The starting design is a 68-residue minibinder that sits against thymidylate kinase from Actinomycetes, holding on with a helix and a strand.

Target sequence: MTTHAPAGLFISFEGVDGAGKTTQVERLRDYFAGMGRNVVVTREPGGTELGVQLRTMLLHGGDIAPRTEALLFAADRAQHVAEIIVPALERGDIVITDRYLDSSLAYQAGEGN

Starting binder: MTEEERIDRMIAAVVKLAEKARVIHVVTPSDDEDPERAERLRRRTRAAFVIEYPDGSIDVSPPKPRRR

The binder's first helix lays I7, M10, I11, V14, V15 and A18 along the target helix that spans T23 to F32, while binder E4 forms a salt bridge with target R27. The binder's first strand and the loop residue before it pair with the target's backbone at F10, S12 and E14. All structures and effects described here come from computational prediction, and none has been confirmed by experiment. Each step modifies the best design so far, called the incumbent, and every replacement is in the binder.

What happens when D34→E lengthens an acidic side chain in a loop? The replacement is predicted to be harmless but no help, so the starting design stays. Neither residue keeps a steady hold on the target, and the charge is unchanged.

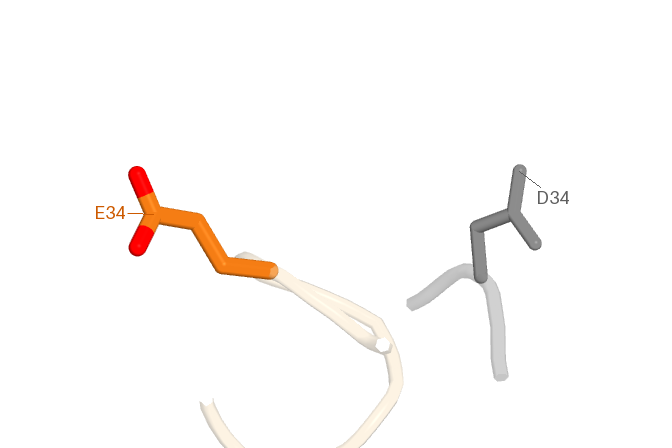
D34→E is shown with the old binder laid onto the new pose, the old side chain gray and the new one orange; target residues, blue in close-ups, are too distant to be drawn here. Throughout, dashed lines are the polar contacts of just the one model drawn; only those that persist from model to model count as bonds in the text.

How does the design fare with M10→I in the first helix and V26→G in the first strand? It is expected to be a far weaker binder. M10 rests against target F13 and Q24, and V26 also meets F13 while pairing with the target backbone. The variant cannot be placed reliably. Glycine removes a side chain and loosens strands, a plausible cause, but the two replacements cannot be judged separately.

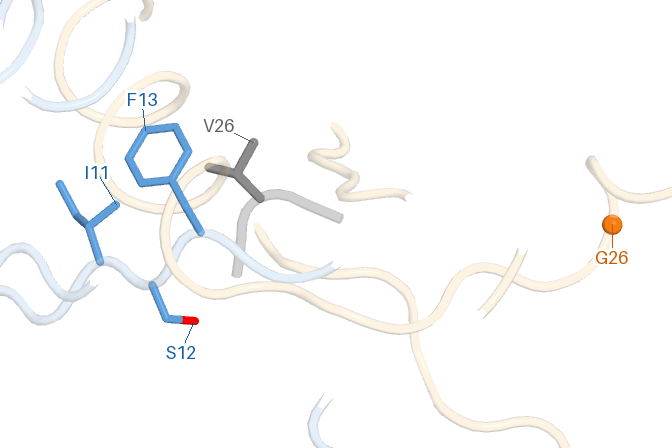
V26→G is shown with the variant laid onto the earlier pose, beside target I11, S12 and F13.

What about V23→A in the first strand, together with E33→D in a loop? The pair is computed to be neutral and is not kept. Alanine still reaches target F10, and binder H25 joins it there as the pose shifts. The shorter acid gives up only a glancing contact with target L105.

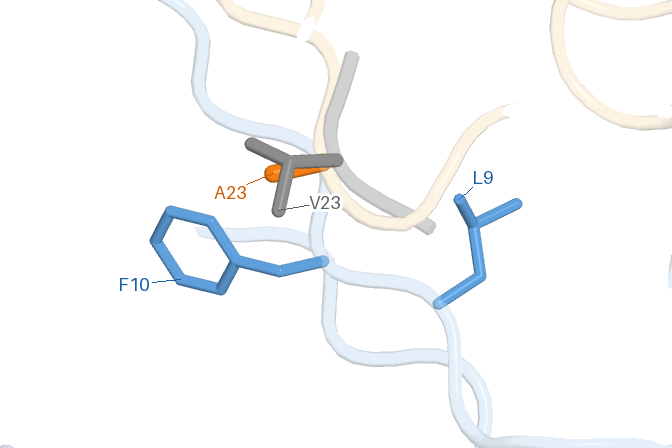
V23→A appears beside target L9 and F10.

And if the same strand position takes proline, V23→P? This is predicted to be very harmful. Proline only grazes target F10, and the neighboring binder R22 loses its backbone hydrogen bond to that residue. Proline has no amide hydrogen and restricts the backbone, so it probably distorts the strand pairing. A new hydrogen bond from binder E52 to target Q24 does not compensate.

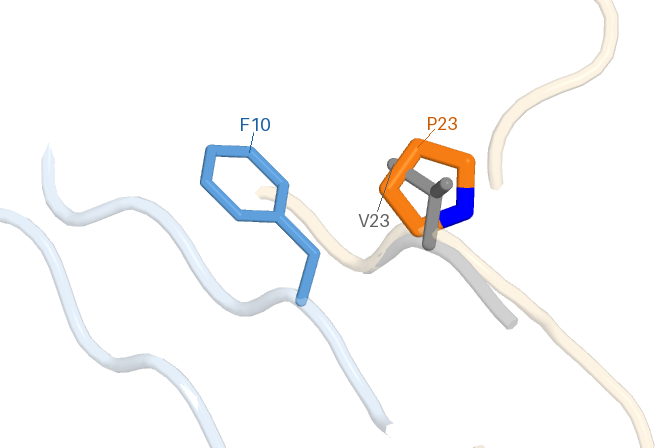
V23→P is drawn next to target F10.

What comes of adding two aromatic rings, V14→W in the first helix and E33→Y in a loop? The step is computed to be strongly unfavorable. In the incumbent, V14 nestles against target L28 and E33 merely brushes target L105; the variant has no dependable pose. Tryptophan may be too bulky to fit between the helices, although the tyrosine could share the blame.

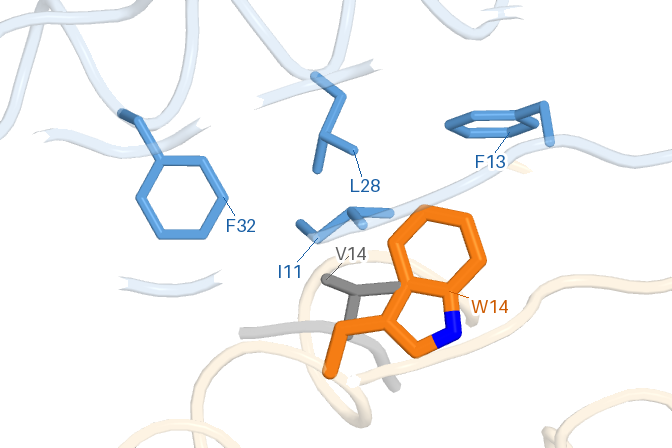
V14→W is shown among target I11, F13, L28 and F32.

How does H25→W, in the first strand, compare? Predicted binding is about the same, and the incumbent stands. Histidine hydrogen-bonds to target S12 and E14, whereas tryptophan simply lies against E14. The pose shifts, bringing binder A18 against target L9 and letting binder E52 bond to target Q24, which may offset the loss.

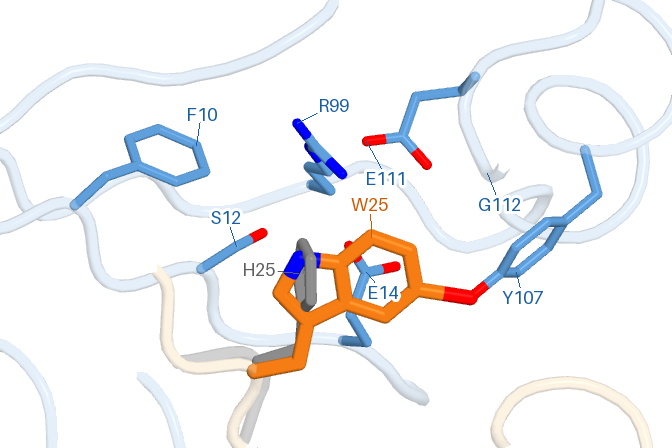
H25→W is shown with target F10, S12, E14, R99, Y107, E111 and G112.

What does one extra carbon do at the next position, V26→I? It is predicted to be harmless, with no gain to carry forward. Despite a shift in pose, isoleucine keeps the backbone bonds to target S12 and E14 and the contact with target F13, and it also reaches target I11. Like valine, it branches near the backbone, a shape that suits strands.

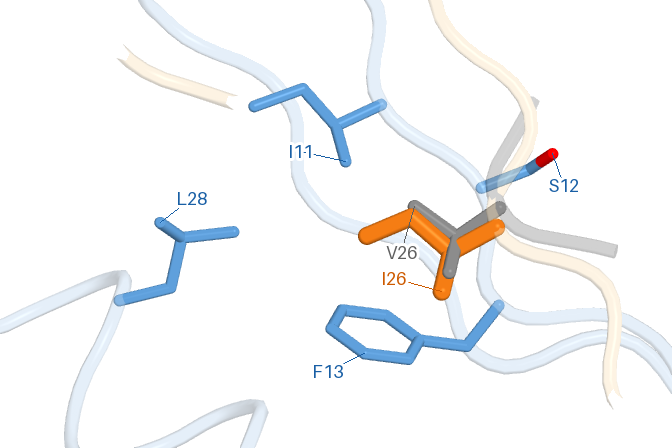
V26→I appears with target I11, S12, F13 and L28.

What if V23→K puts a charge on this strand? The computed effect is negligible, so valine stays. Lysine leans on target F10 as valine does, presumably through the hydrocarbon part of its side chain. Taken with alanine and proline, this suggests that backbone shape matters more here than side-chain identity.

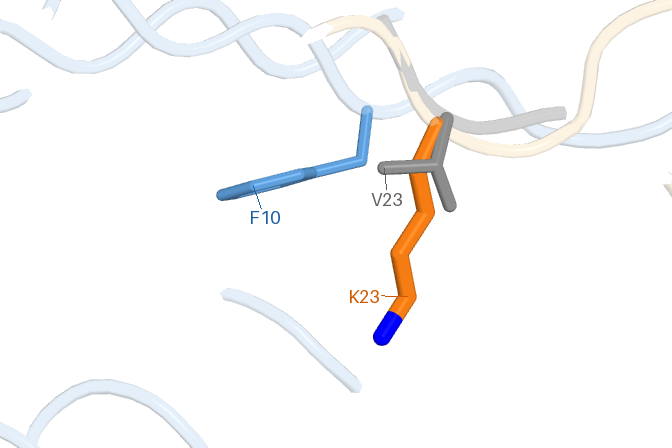
V23→K is drawn beside target F10.

Does D31→E, in a loop, change anything? The variant is expected to be a stronger binder and becomes the incumbent. Aspartate skims target V16, while glutamate has no lasting partner. Binder E52 gains a hydrogen bond to target Q24, but that bond also appears in steps that bring no benefit, so the contacts leave this result unexplained.

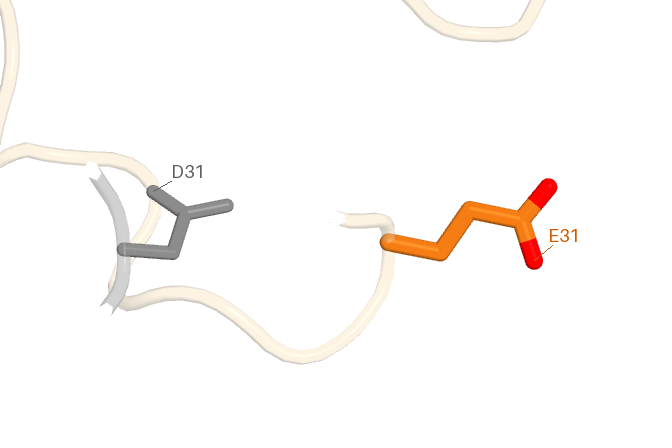
D31→E is shown with the old binder laid onto the new pose and no target residue near enough to draw.

What follows from trimming a side chain in the first helix with I11→V? The replacement is predicted to be helpful and is kept. Isoleucine touches target R27, L28 and Y31, whereas valine settles against target Q24. Binder V14 and I24 now reach the target's own I11, and binder A18 meets target F32. In exchange, binder M10 leaves target F13, and the hydrogen bonds from binder H25 to target E14 and from binder E52 to target Q24 disappear. The smaller side chain may let the surrounding hydrophobic surfaces fit more closely.

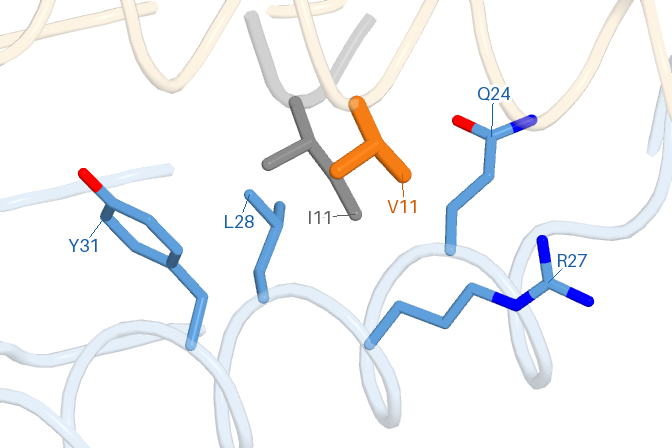
I11→V is shown facing target Q24, R27, L28 and Y31.

How does E3→I, near the start of that helix, turn out? It is computed to be highly unfavorable. Glutamate lies against A19 in a target loop, but isoleucine finds no stable contact. Binder V11 also leaves target Q24, and binder T28 loses a backbone bond to target V16, although binder M10 and H25 recover their earlier contacts. A branched, hydrophobic residue may be a poor match for this helix end.

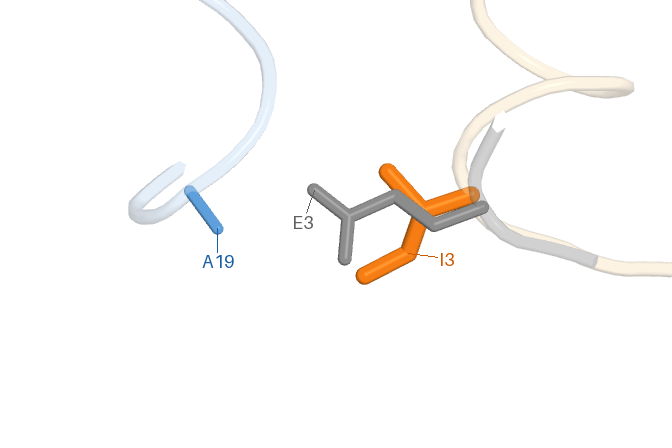
E3→I is drawn near target A19.

What about E3→R at the same site, combined with V27→H in the first strand? Together they are computed to be favorable, and both enter the incumbent. Arginine donates a hydrogen bond to the backbone of target A19. Histidine lightly touches target E14 and G15, where valine grazes only E14, and binder H25 gains contact with target F10. The arginine's bond is an appealing explanation, but neither replacement is tested alone.

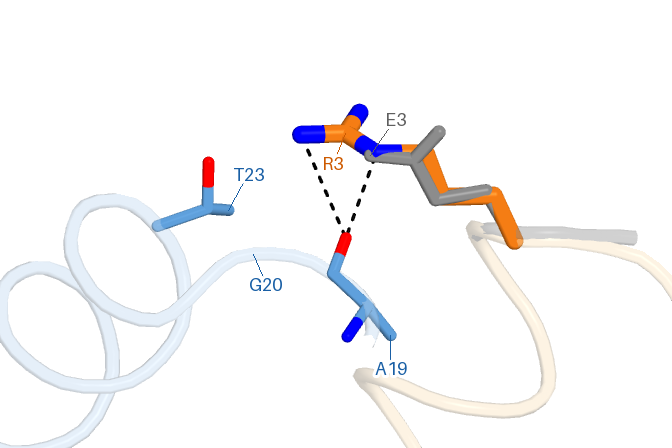
E3→R appears with target A19, G20 and T23.

What is the effect of H25→F in the first strand? It is predicted to be harmless, without displacing the incumbent. Histidine's hydrogen bond to target S12 and contact with target F10 give way to packing against target S12 and S103, while binder L41 reaches target D102. As with tryptophan, an aromatic ring seems able to stand in for the polar one.

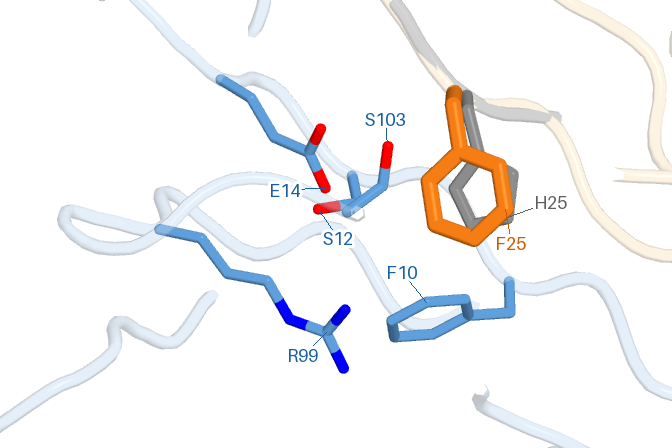
H25→F is shown among target F10, S12, E14, R99 and S103.

How do D8→L in the first helix and V26→M in the first strand fare together? The result is expected to be a much weaker binder. Leucine cannot keep aspartate's salt bridge to target R27, whereas methionine preserves the strand pairing and the contact with target F13. The pose shifts, and binder R3, R6 and I7 all lose target A19. The missing charge may be responsible, though methionine's length could also move the binder.

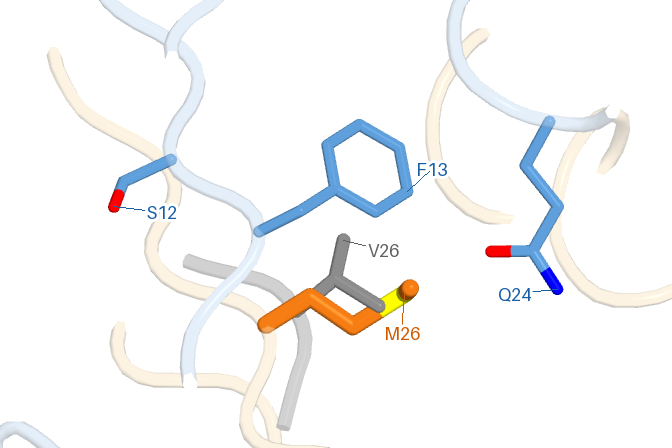
V26→M is drawn with target S12, F13 and Q24.

What happens with V15→I, farther along the first helix? The step is computed to make little difference and is not adopted. Isoleucine keeps valine's contact with target Y31 and adds target L28, while binder V11 reaches target R27. There appears to be room here, but extra contact need not improve a design.

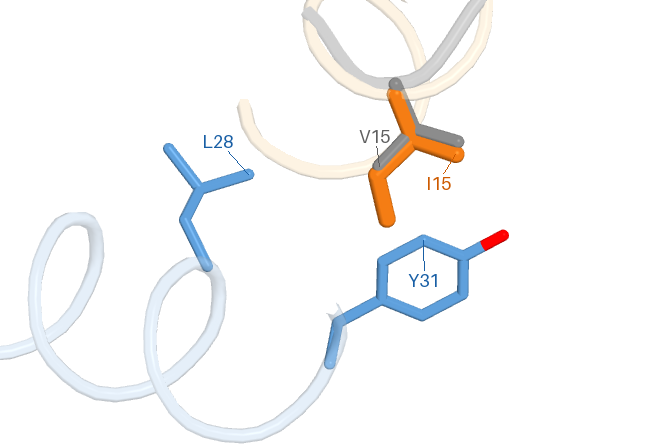
V15→I appears beside target L28 and Y31.

How does the second strand respond to E52→H? The replacement is predicted to be harmful. In the incumbent, glutamate hydrogen-bonds to the backbone of target A19; histidine bonds to target Q24 instead. Binder R6 and I7 lose their hold on A19, even as binder M10 regains target F13. A carboxylate is a good acceptor for backbone amides and may help keep this target loop beside the binder's helix.

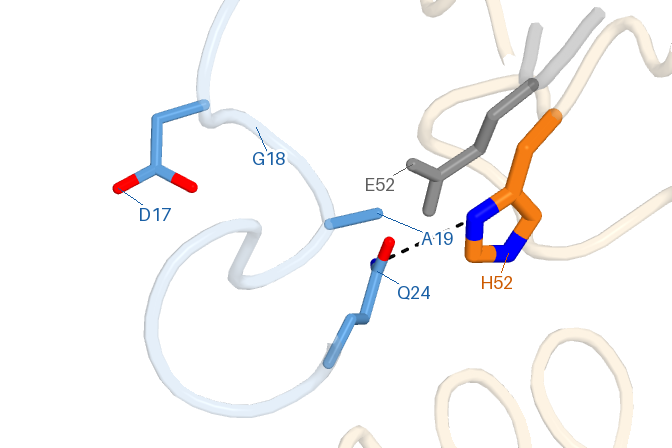
E52→H is shown with target D17, G18, A19 and Q24.

What if that position changes by E52→Q, alongside H27→L in the first strand? This combination is computed to be unfavorable. Leucine sits more firmly against target E14 than histidine does, and binder M10 and A18 gain target F13 and L9, respectively. Glutamine, however, switches from target A19 to Q24, binder R6 and I7 again lose A19, and binder V11 leaves Q24. The resemblance to E52→H points to the lost carboxylate, without ruling out the leucine.

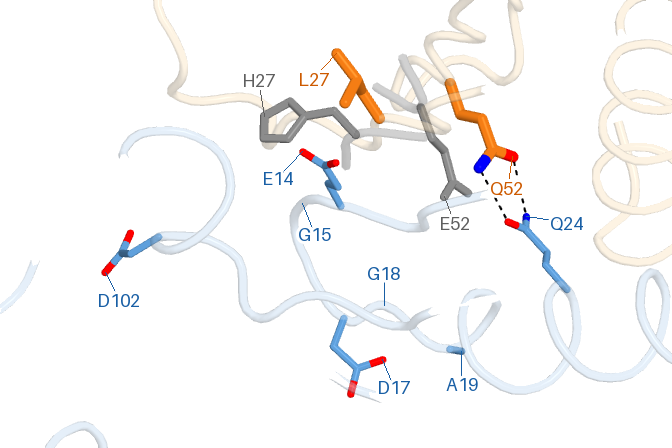
E52→Q and H27→L are shown with target E14, G15, D17, G18, A19, Q24 and D102.

What does exchanging an acid for its amide do in the first helix, as in E4→Q? A far weaker binder is expected. The salt bridge to target R27 dwindles to a faint touch, and binder R3, R6 and I7 come away from target A19. New contacts of binder V11 with target R27 and binder V23 with target F10 do not make up for this. Since the two side chains are nearly the same size, charge is the likely reason.

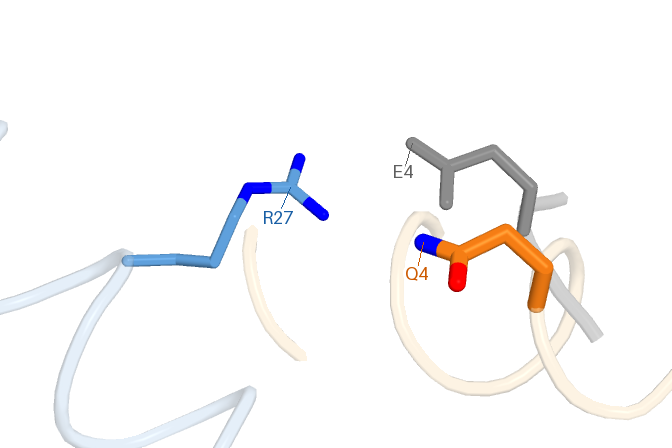
E4→Q is drawn beside target R27.

The best design overall carries E3→R, I11→V, V27→H and D31→E. It is expected to be a far stronger binder than the starting design, and its interface is predicted with confidence.

Final binder: MTREERIDRMVAAVVKLAEKARVIHVHTPSEDEDPERAERLRRRTRAAFVIEYPDGSIDVSPPKPRRR

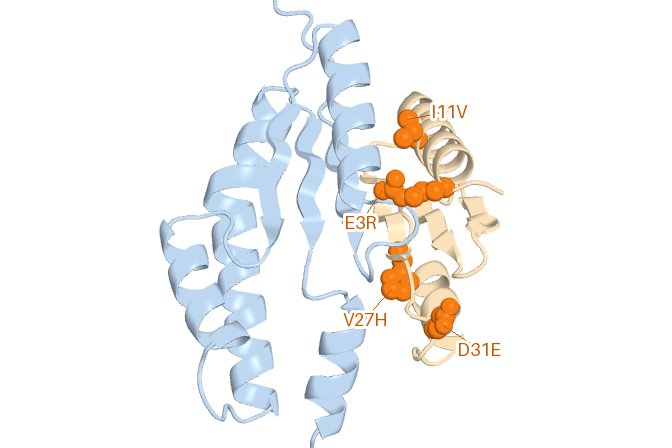
The whole final complex is shown with the target pale blue, the binder pale orange and the side chains that differ from the start as orange spheres.

For this target, the predictions favor a binder helix with compact hydrophobic side chains at positions 11, 14, 15 and 18, supported by I7 and M10. Valine is preferred to isoleucine at 11, while either serves at 15. They also favor acids at binder positions 4 and 8 facing target R27, with the clearest evidence at 4. The target loop around A19 is held by binder R3, R6, I7 and E52, where a long polar side chain at 3 and a carboxylate at 52 appear to suit it. Binder R37 and R44 add contacts with target S104 and Y107, though no step tests them.

The other favored feature is a regular binder backbone from R22 to T28, paired with the target from F10 to V16. Binder I24 and a valine or isoleucine at 26 supply hydrophobic packing, position 25 accepts several aromatic rings, and position 23 tolerates small or charged residues. The predictions argue against proline at 23, isoleucine at 3 and loss of the acid at 4 or 52. Glycine or methionine at 26, tryptophan at 14 and leucine at 8 also call for caution, although each is seen only alongside another replacement.